A binder to this site has to satisfy two kinds of chemistry at once: a largely hydrophobic group of helices and, beside it, loops rich in charged and polar residues. The site belongs to a PSPase-like hydrolase of HAD-superfamily subfamily IB from an unclassified Thiomonas, and the binder is a nanobody. All structures and binding effects here are model predictions, and experiments might show something different.

Target sequence: MKNNSPVWAAFDFDGTLTQRDSLLPFLRQVLGAGRLAATLTMQAPWLAAYAVGLLANDRAKARLLRHTLGGMHRSILQEHGKSYATNTLPQLLRPAMMQRLRQHQAQGHTCVLVTASLTLYTQDWGLTAGLTQVIGSELAYDENGLATGALQGKNCYGAEKAVRLRELLPSNAKLYAYGDSRGDLEMLAMADKAWVINQENDYGRKLPELK

Starting nanobody: QVQLQESGGGLVMTGGSLRLSCAVSGRTDGLYLMAWFRQAPGKEREFVSGMILIGGITYSADSVKDRFTISRDKTKNTVYLQMNSLKPEDTAVYYCAAIAYSLFARMRFPSEYDYWGQGTQVTVSS

In silico complex, binder last:
């Protein structure tokens, strides 16, 4: 008697399930448009350093988080996270990619989110959307419950995505993976079927049918 | 939705200059980064010059950094590439590209860009 290998589907979030980055609209909700614009202007040199390869992703992200969310209490941020996941995040989703997620779910596949996005807002959304697990970047808090700006552990980006997914994946699993950036190269490379979501596949509309 | 339209290409002698324009229309309120790429026949599309729109910070590929300058006219919603001291090696189709709402994008990689123009030909003759 032959057992079928378990089938897993791993999805990046920003630019894959969403039309665009989810962090910026979250920061706008928390800070308001004026303070966000001022902060981004002051941080532009470091954002530029990242864009040209002079600054690592985790360093750039930590700096931005420190200057936007640092010093805010956990309870306030969690309330923002829940509100954002409910009221704003759904408007960012790519319908074609959500349909692909539902196709995997209808076939009984284990679906996981593997994202550099903050679990602060992706955790509740992901579970409501029927993802079995959300693997993402976690904001760190000090002993008084204030955000430090740092991440708890490593940023879930690049090779770290693959490391964390490998730790969950059954040894004999067949893996589908979906991503849209250089931060997904290692995760995509470990998959049996992988797609970069971009203009060539009409942002998911032209993906082959699942078999 | 964002539309990008390049203009200003043409034939020019070695040592000459051209100014390319990229007109931006549509929903522009979320644009973060704009860049110029080029593609010569038989080669992959390569990064030329880019700008992070907030703060106006620019970066150019080493091969062009002393000769090409990216700039923006906010009132006309237009990004420019001033190309000086042109060489035959600069012959290519030049593309304007844009990224919206992504704070952590690598400027050099075409796969990072959401919107592309149709391209304008630049030919540098001996």
């Amino acid at each position: 008697m032959k057992n079928n290998s378990p089938v897993w589907a791993a999805f990046d979030f920003d630019g894959t399930l969403t039309q665009r980055d989810s962090l910026l609209p979250f920061l706008r909700q928390v800070l308001g448009a004026g303070r966000l614009a001022a902060t981004l202007t002051m941080q532009a040199p470091w954002l530029a350093a990242y864009a040209v390869g002079l600054l690592a992703n985790d360093r750039a992200k930590a700096r931005l988080l420190r200057h936007t969310l640092g010093g805010m209490h956990r309870s306030i941020l969690q309330e923002h996270g829940k509100s954002y996941a409910t009221n704003t995040l759904p408007q960012l989703l790519r319908p074609a990619m959500m349909q692909r997620l539902r196709q995997h779910q209808a076939q009984g596949h284990t679906c996981v989110l593997v994202t550099a996005s903050l679990t602060l807002y992706t955790q509740d959304w992901g579970l409501t959307a029927g993802l079995t697990q959300v693997i993402g970047s976690e904001l760190a808090y000090d002993e008084n419950g204030l955000a430090t700006g740092a991440l708890q552990g490593k940023n879930c980006y690049g090779a770290e995505k693959a490391v964390r997914l490998r730790e969950l994946l059954p040894s004999n699993a067949k893996l589908y993976a979906y991503g849209d950036s250089r931060g997904d190269l290692e995760m995509l490379a470990m998959a049996d079927k992988a797609w970069v979501i971009n203009q060539e596949n009409d942002y998911g509309r032209k993906l082959p049918e699942l078999k | 939705q964002v539309q990008l339209q390049e203009s200003g290409g043409g034939l020019v002698m070695t040592g000459g200059s051209l100014r390319l324009s990229c007109a931006v229309s549509g929903r522009t309120d979320g644009l973060y980064l704009m860049a110029w790429f080029r593609q010569a026949p038989g080669k992959e599309r390569e990064f030329v010059s880019g700008m992070i729109l907030i703060g106006g910070i620019t970066y150019s590929a080493d091969s062009v950094k002393d000769r090409f300058t990216i700039s923006r006219d906010k009132t006309k919603n237009t990004v420019y590439l001033q190309m000086n001291s042109l060489k035959p090696e600069d012959t290519a189709v030049y593309y304007c590209a844009a990224i919206a709402y992504s704070l952590f994008a690598r400027m050099r990689f075409p796969s990072e860009y959401d919107y592309w123009g149709q391209g304008t030909q630049v030919t540098v003759s001996s």

Numbering runs sequentially along each chain, not by an antibody scheme. At the start, the binder's CDR2 lays Ile52, Ile54, Ile57 and Tyr59 along the target's helices. In CDR3, Leu103 and Phe104 add nonpolar contacts, while Tyr101, Arg106 and Met107 hydrogen-bond to the target's backbone. Each round edits the running best and is compared with it.

Round 1 makes S102G+E112P in CDR3, and predicted affinity falls steeply. Before and after, binder position 102 only grazes target Asp21, and position 112 only grazes target Arg182, but binder Leu103 loses target Leu40. Glycine loosens a backbone and proline restricts it, so the cost may lie in the shape of the loop.

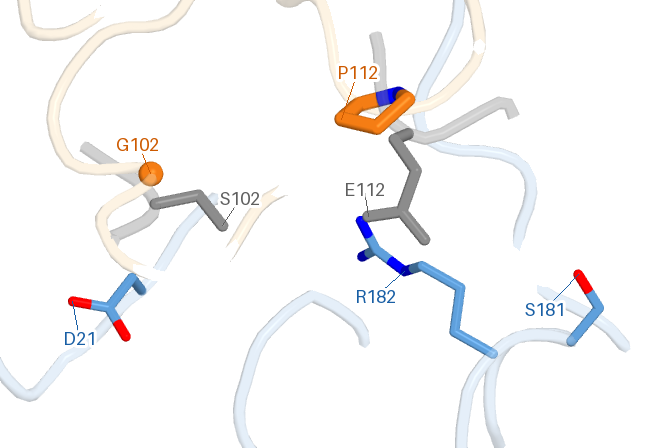
S102G+E112P is shown near target Asp21, Ser181 and Arg182, with old side chains gray, new ones orange and target residues blue. Here and below, any dashes link polar atoms that lie close in one sampled model; only those that persist from model to model count as bonds in the text.

Round 2 tries Y59T+R106G, which ranks far worse. In the starting design, binder Tyr59 rests on target Val52, while binder Arg106 lies against target Tyr50 and hydrogen-bonds to the backbone of target Tyr50 and Leu55. The variant cannot be placed reliably, plausibly because threonine and glycine lack the reach to keep those contacts.

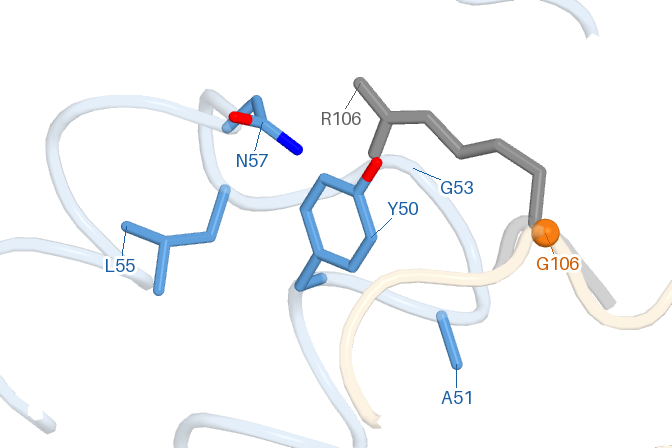
R106G is shown with target Tyr50, Ala51, Gly53, Leu55 and Asn57.

In round 3, I57D+M107L comes out behind in the prediction. Binder Ile57 covers target Ala44, Pro45 and Ala48, whereas aspartate merely brushes Ala48. Binder Leu107 keeps the backbone hydrogen bond to target Ala51 but loses methionine's packing there. A new hydrogen bond from binder Tyr32 to the backbone of target Leu47 apparently cannot offset thinner packing and a charge beside a nonpolar patch.

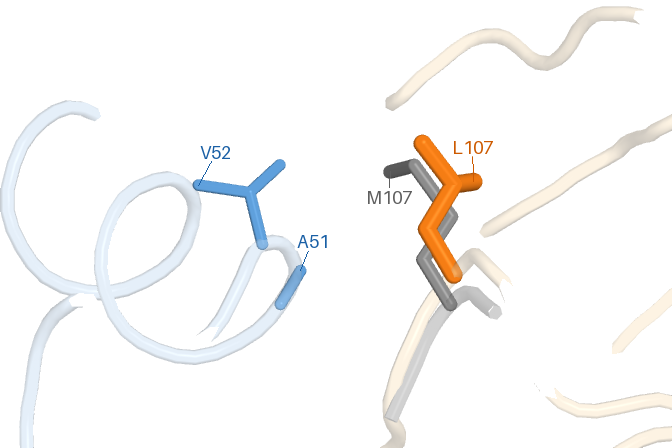
M107L is shown beside target Ala51 and Val52.

Round 4 brings L103Y+R106V, which is predicted to be severely damaging. No dependable pose emerges, so only the old contacts offer clues. Tyrosine may be too bulky where binder Leu103 meets target Leu24 and Leu40, and valine has no side-chain donor to replace arginine's hydrogen bonds to the target backbone.

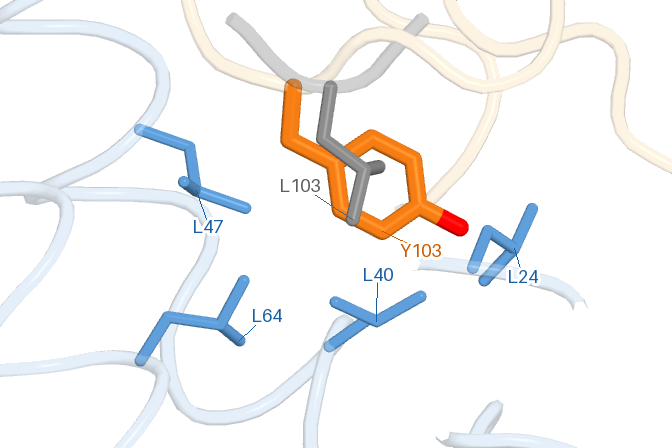
L103Y is shown among target Leu24, Leu40, Leu47 and Leu64.

With I54F+L103Y in round 5, the design ranks far worse. Binder Phe54 keeps target Leu40 and trades Thr41 for Ala37, while binder Tyr103 holds target Leu24 but loses Leu40. Binder Arg27 also comes close to the like charge of target Arg20. Tyrosine at 103 now appears in two losing variants, suggesting that a polar-tipped ring suits this cluster of leucines poorly.

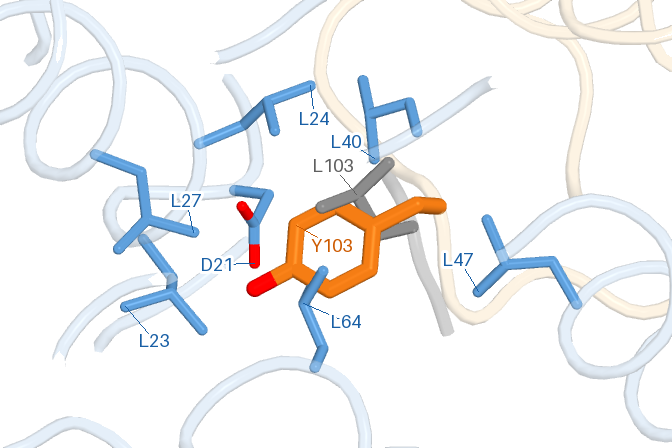
L103Y is shown with target residues including Asp21, Leu24, Leu40 and Leu47.

Round 6 combines I54T+I57L+F109I, and predicted affinity falls. Binder Thr54 gives up target Leu40 and Thr41, binder Leu57 retains only target Ala48, and binder Ile109 leaves target Arg182. CDR3 gains contacts, including a salt bridge from its Asp114 to target Arg182, but loses packing on target Leu40 and Ala51. The loss of hydrophobic cover probably outweighs the gains.

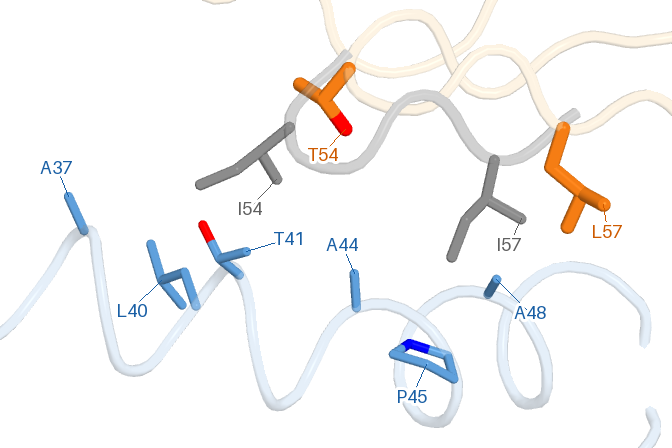
I54T+I57L is shown along target Ala37, Leu40, Thr41, Ala44, Pro45 and Ala48.

Round 7 makes S102A+A105L, which comes out far behind in the prediction. The original CDR3 residues make only glancing contact, Ser102 with target Asp21 and Ala105 with target Tyr50 and Ala51, yet the variant has no trustworthy placement. The contacts do not explain this, though the loop's own fold may be disturbed.

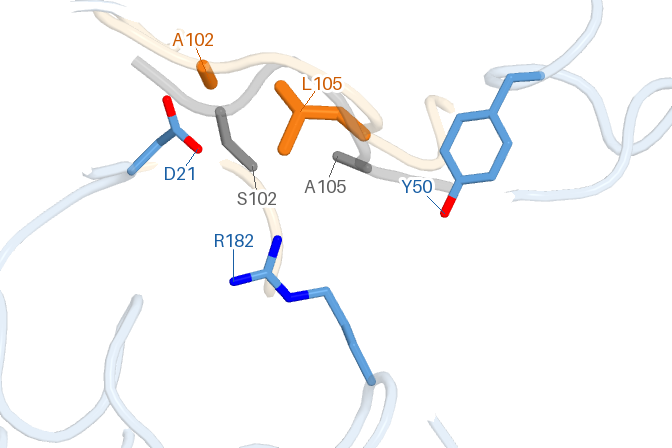
S102A+A105L is shown near target Asp21, Tyr50 and Arg182.

In round 8, Y101N+F104D is predicted to be highly damaging. Binder Tyr101 originally leans on target Arg20, and binder Phe104 nestles among target Tyr50, Ala60, Lys61 and Leu64. The variant finds no convincing pose. Burying a carboxylate in place of that phenyl ring would carry a heavy desolvation cost, a likely contributor. The starting design is still the running best.

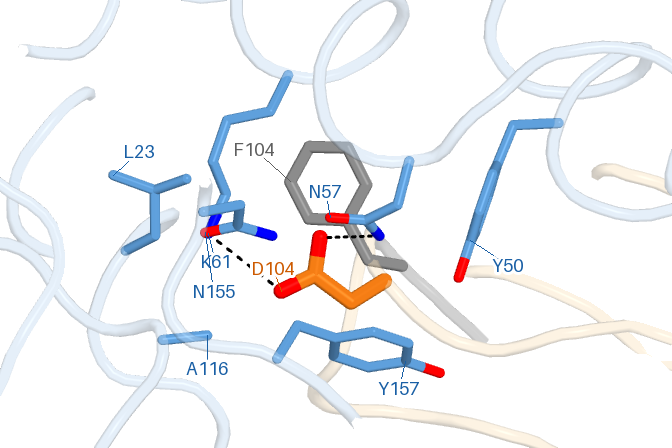
F104D is shown with target residues including Leu23, Tyr50, Asn57 and Lys61.

Round 9 tries Y101G+R108F, and predicted affinity rises, making this the running best. Binder Phe108 settles on target Val52, a natural nonpolar partner, where arginine only skimmed target Ala51. Binder Gly101 gives up packing on target Arg20, and the backbone hydrogen bond with target Asp21 passes to binder Ala100. Binder Ser102 replaces Phe109 against target Arg182, and binder Ser111 hydrogen-bonds to target Ser181, although some packing on target Pro45 and Leu40 goes. Glycine may let CDR3 reseat itself, but neither edit can be credited alone.

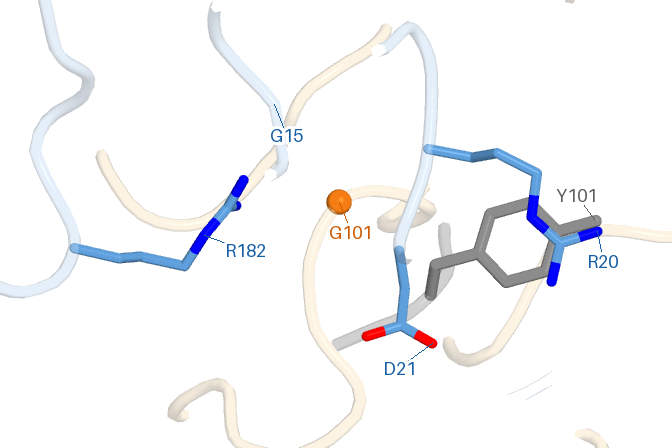
Y101G is shown near target Gly15, Arg20, Asp21 and Arg182, with the old binder laid onto the new pose.

Round 10 adds I54L+L103V+Y115S, which ranks worse. Binder Leu54 keeps target Leu40, and binder Val103 touches target Leu24 and Leu47. At the end of CDR3, however, Ser115 loses tyrosine's packing on target Tyr203 and its hydrogen bond to the backbone of target Gln19. The recently gained hydrogen bonds of binder Ala100 and Ser111 also vanish, pointing to a looser fit along the target's loops.

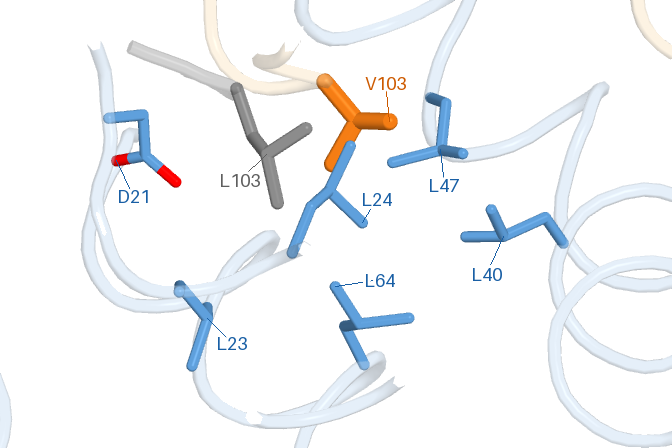
L103V is shown among target Asp21, Leu23, Leu24, Leu40, Leu47 and Leu64.

With Y59W+F104W in round 11, predicted affinity falls sharply. The pose shifts: binder Trp59 loses target Val52, binder Trp104 leaves the helical pocket to graze target Arg182, and binder Arg106 loses its hydrogen bond to target Tyr50. An indole may simply be too large for the space that holds a phenyl ring.

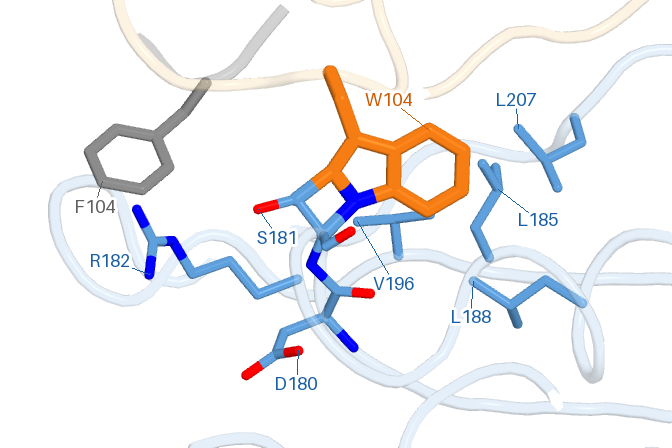
F104W is shown near target Asp180, Ser181 and Arg182, with the old binder superimposed on the new pose.

Round 12 makes G30S+I99V, which comes out ahead in the prediction and is carried forward. In CDR1, Ser30 now rests against target Arg20, which glycine hardly reached. In CDR3, position 99 stays at the fringe of target Arg182 with either side chain. A small polar residue is a reasonable neighbour for arginine and may account for the gain, though the valine could also contribute.

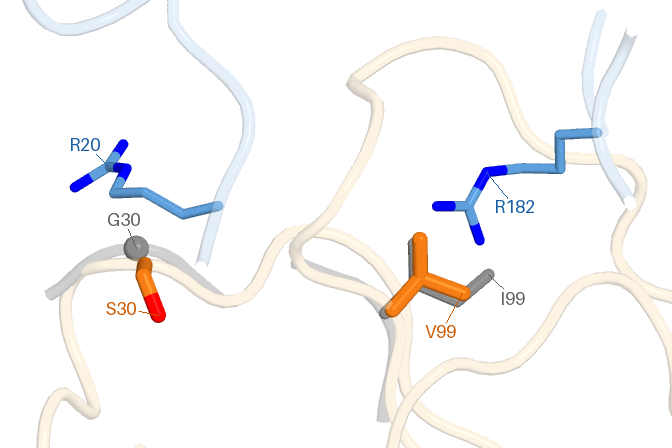
G30S+I99V is shown with target Arg20 and Arg182.

In round 13, Y59L+F108Y is predicted to be damaging. Binder Tyr59 spans target Ala48 and Val52 in the running best, but leucine reaches only Val52. Binder Tyr108 keeps its contact with that valine, adding a hydroxyl with no evident partner. Elsewhere, binder Leu103 gains a backbone hydrogen bond to target Asp21 while binder Asp114 loses one to target Tyr203. Reduced coverage of the helix is one possible cause.

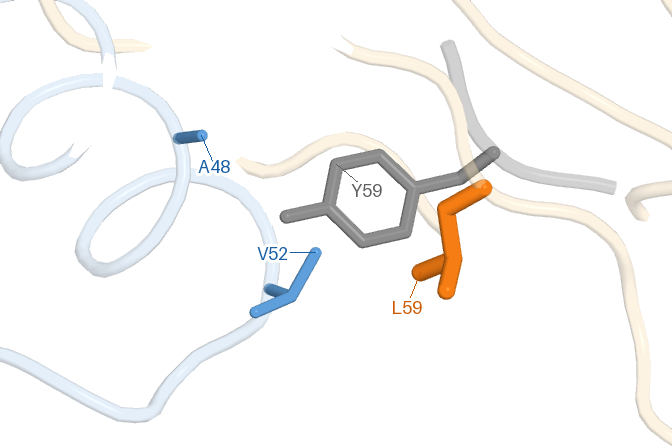
Y59L is shown beside target Ala48 and Val52.

Round 14 combines Y32F+I52G+F109I, which ranks better and becomes the running best. In CDR1, Phe32 still lies on target Asp21 and Leu24 but lacks tyrosine's hydrogen bond to target Arg20. Binder Gly52 gives up target Ala48, and binder position 109 has no lasting contact either way. The visible gain is a backbone hydrogen bond from binder Leu103 to target Asp21. That bond also appears in the losing round 13, so the contacts do not fully explain the improvement.

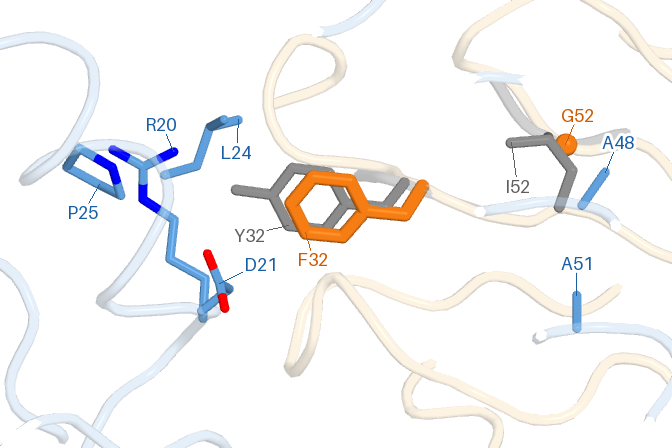
Y32F+I52G is shown with target residues including Arg20, Asp21, Leu24 and Ala48.

Round 15 tries R27S+A105Y+R106W, and the design comes out far behind in the prediction. Binder Ser27 removes a positive charge near target Arg20, but the nanobody adopts a different pose, with its Tyr105 on target Leu31 and Met72 and its Trp106 on target Gly71. Large rings probably crowd the original site, and tryptophan is a poor substitute for arginine's array of hydrogen-bond donors.

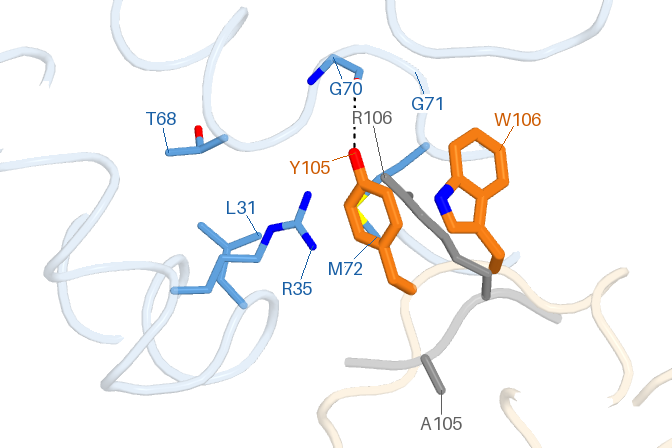
A105Y+R106W is shown near target Leu31, Gly71 and Met72, with the old binder laid onto the new pose.

Round 16 makes R27Y+F32K in CDR1, and predicted affinity falls a long way. Neither new side chain holds on to the target, so the ring's packing on target Asp21 and Leu24 is gone. The pose shifts, and binder Leu103 and Arg106 lose their hydrogen bonds. Lysine might seem a good partner for the target's aspartate, but no salt bridge forms, suggesting that a flat nonpolar surface serves better here.

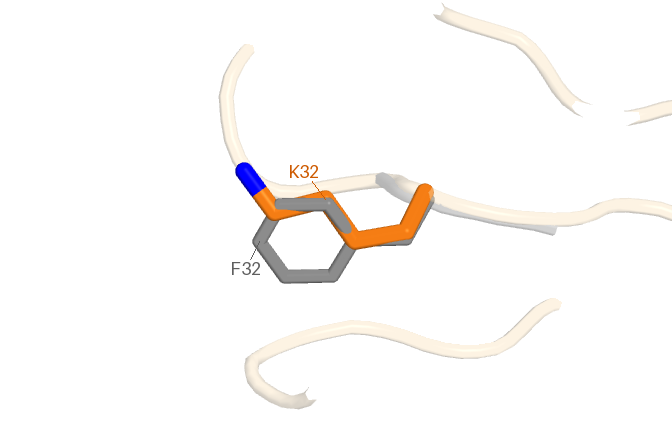
F32K is shown with the old binder laid onto the new pose and no target residue near enough to draw.

In round 17, Y59W+F104V+F108V ranks far worse. The nanobody moves to another surface, with its Trp59 on target His73 and Ser75, its Val104 on target Ile76 and its Val108 without a steady partner. Valine is hydrophobic but presumably too small to fill the pocket at 104 or to reach target Val52 from 108.

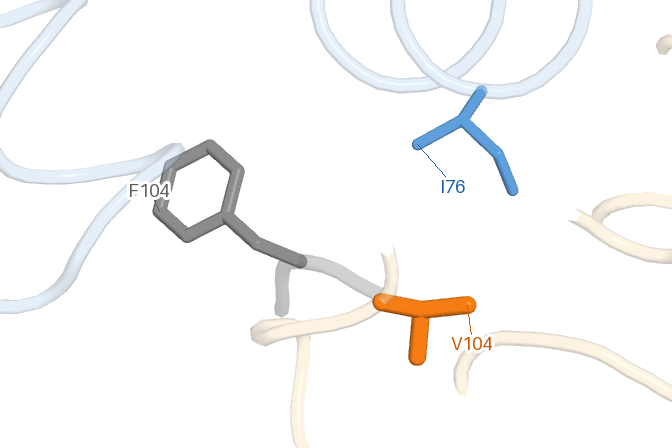
F104V is shown beside target Ile76, with the old binder superimposed on the new pose.

The overall best is the design from round 14, which carries G30S+Y32F+I52G+I99V+Y101G+R108F+F109I. It ranks far better than the start, and its interface is predicted with confidence.

Final nanobody: QVQLQESGGGLVMTGGSLRLSCAVSGRTDSLFLMAWFRQAPGKEREFVSGMGLIGGITYSADSVKDRFTISRDKTKNTVYLQMNSLKPEDTAVYYCAAVAGSLFARMFIPSEYDYWGQGTQVTVSS

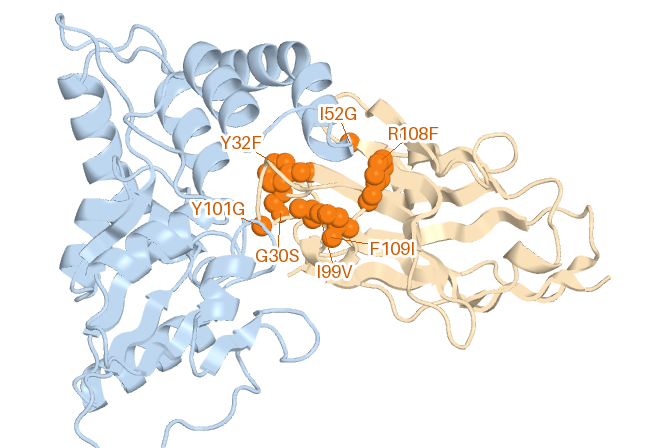
The whole final complex is shown with the target pale blue, the binder pale orange and the side chains that differ from the start as orange spheres.

Every round changes several residues, so the preferences of single positions remain inferences. On the helical side, the predictions favor closely sized hydrophobic residues in the binder: leucine at 103, phenylalanine at 104 for the pocket of target Leu47, Tyr50, Ala60, Lys61 and Leu64, isoleucines at 54 and 57, and Tyr59 and Phe108 around target Val52. They also favor keeping binder Arg106 and Met107, which hydrogen-bond to the target backbone around Tyr50, Ala51 and Leu55.

On the loop side, the predictions favor small binder residues, Ser30, Gly101 and Ser102, together with an aromatic ring at 32 and backbone hydrogen bonds to target Asp21. Binder Asp114 pairs with target Arg182, and binder Tyr115 covers target Tyr203. The variants that rank worse suggest what to avoid: charge at binder positions 32, 57 or 104, larger or smaller side chains at 103 and 104, and replacement of Tyr59 or Arg106.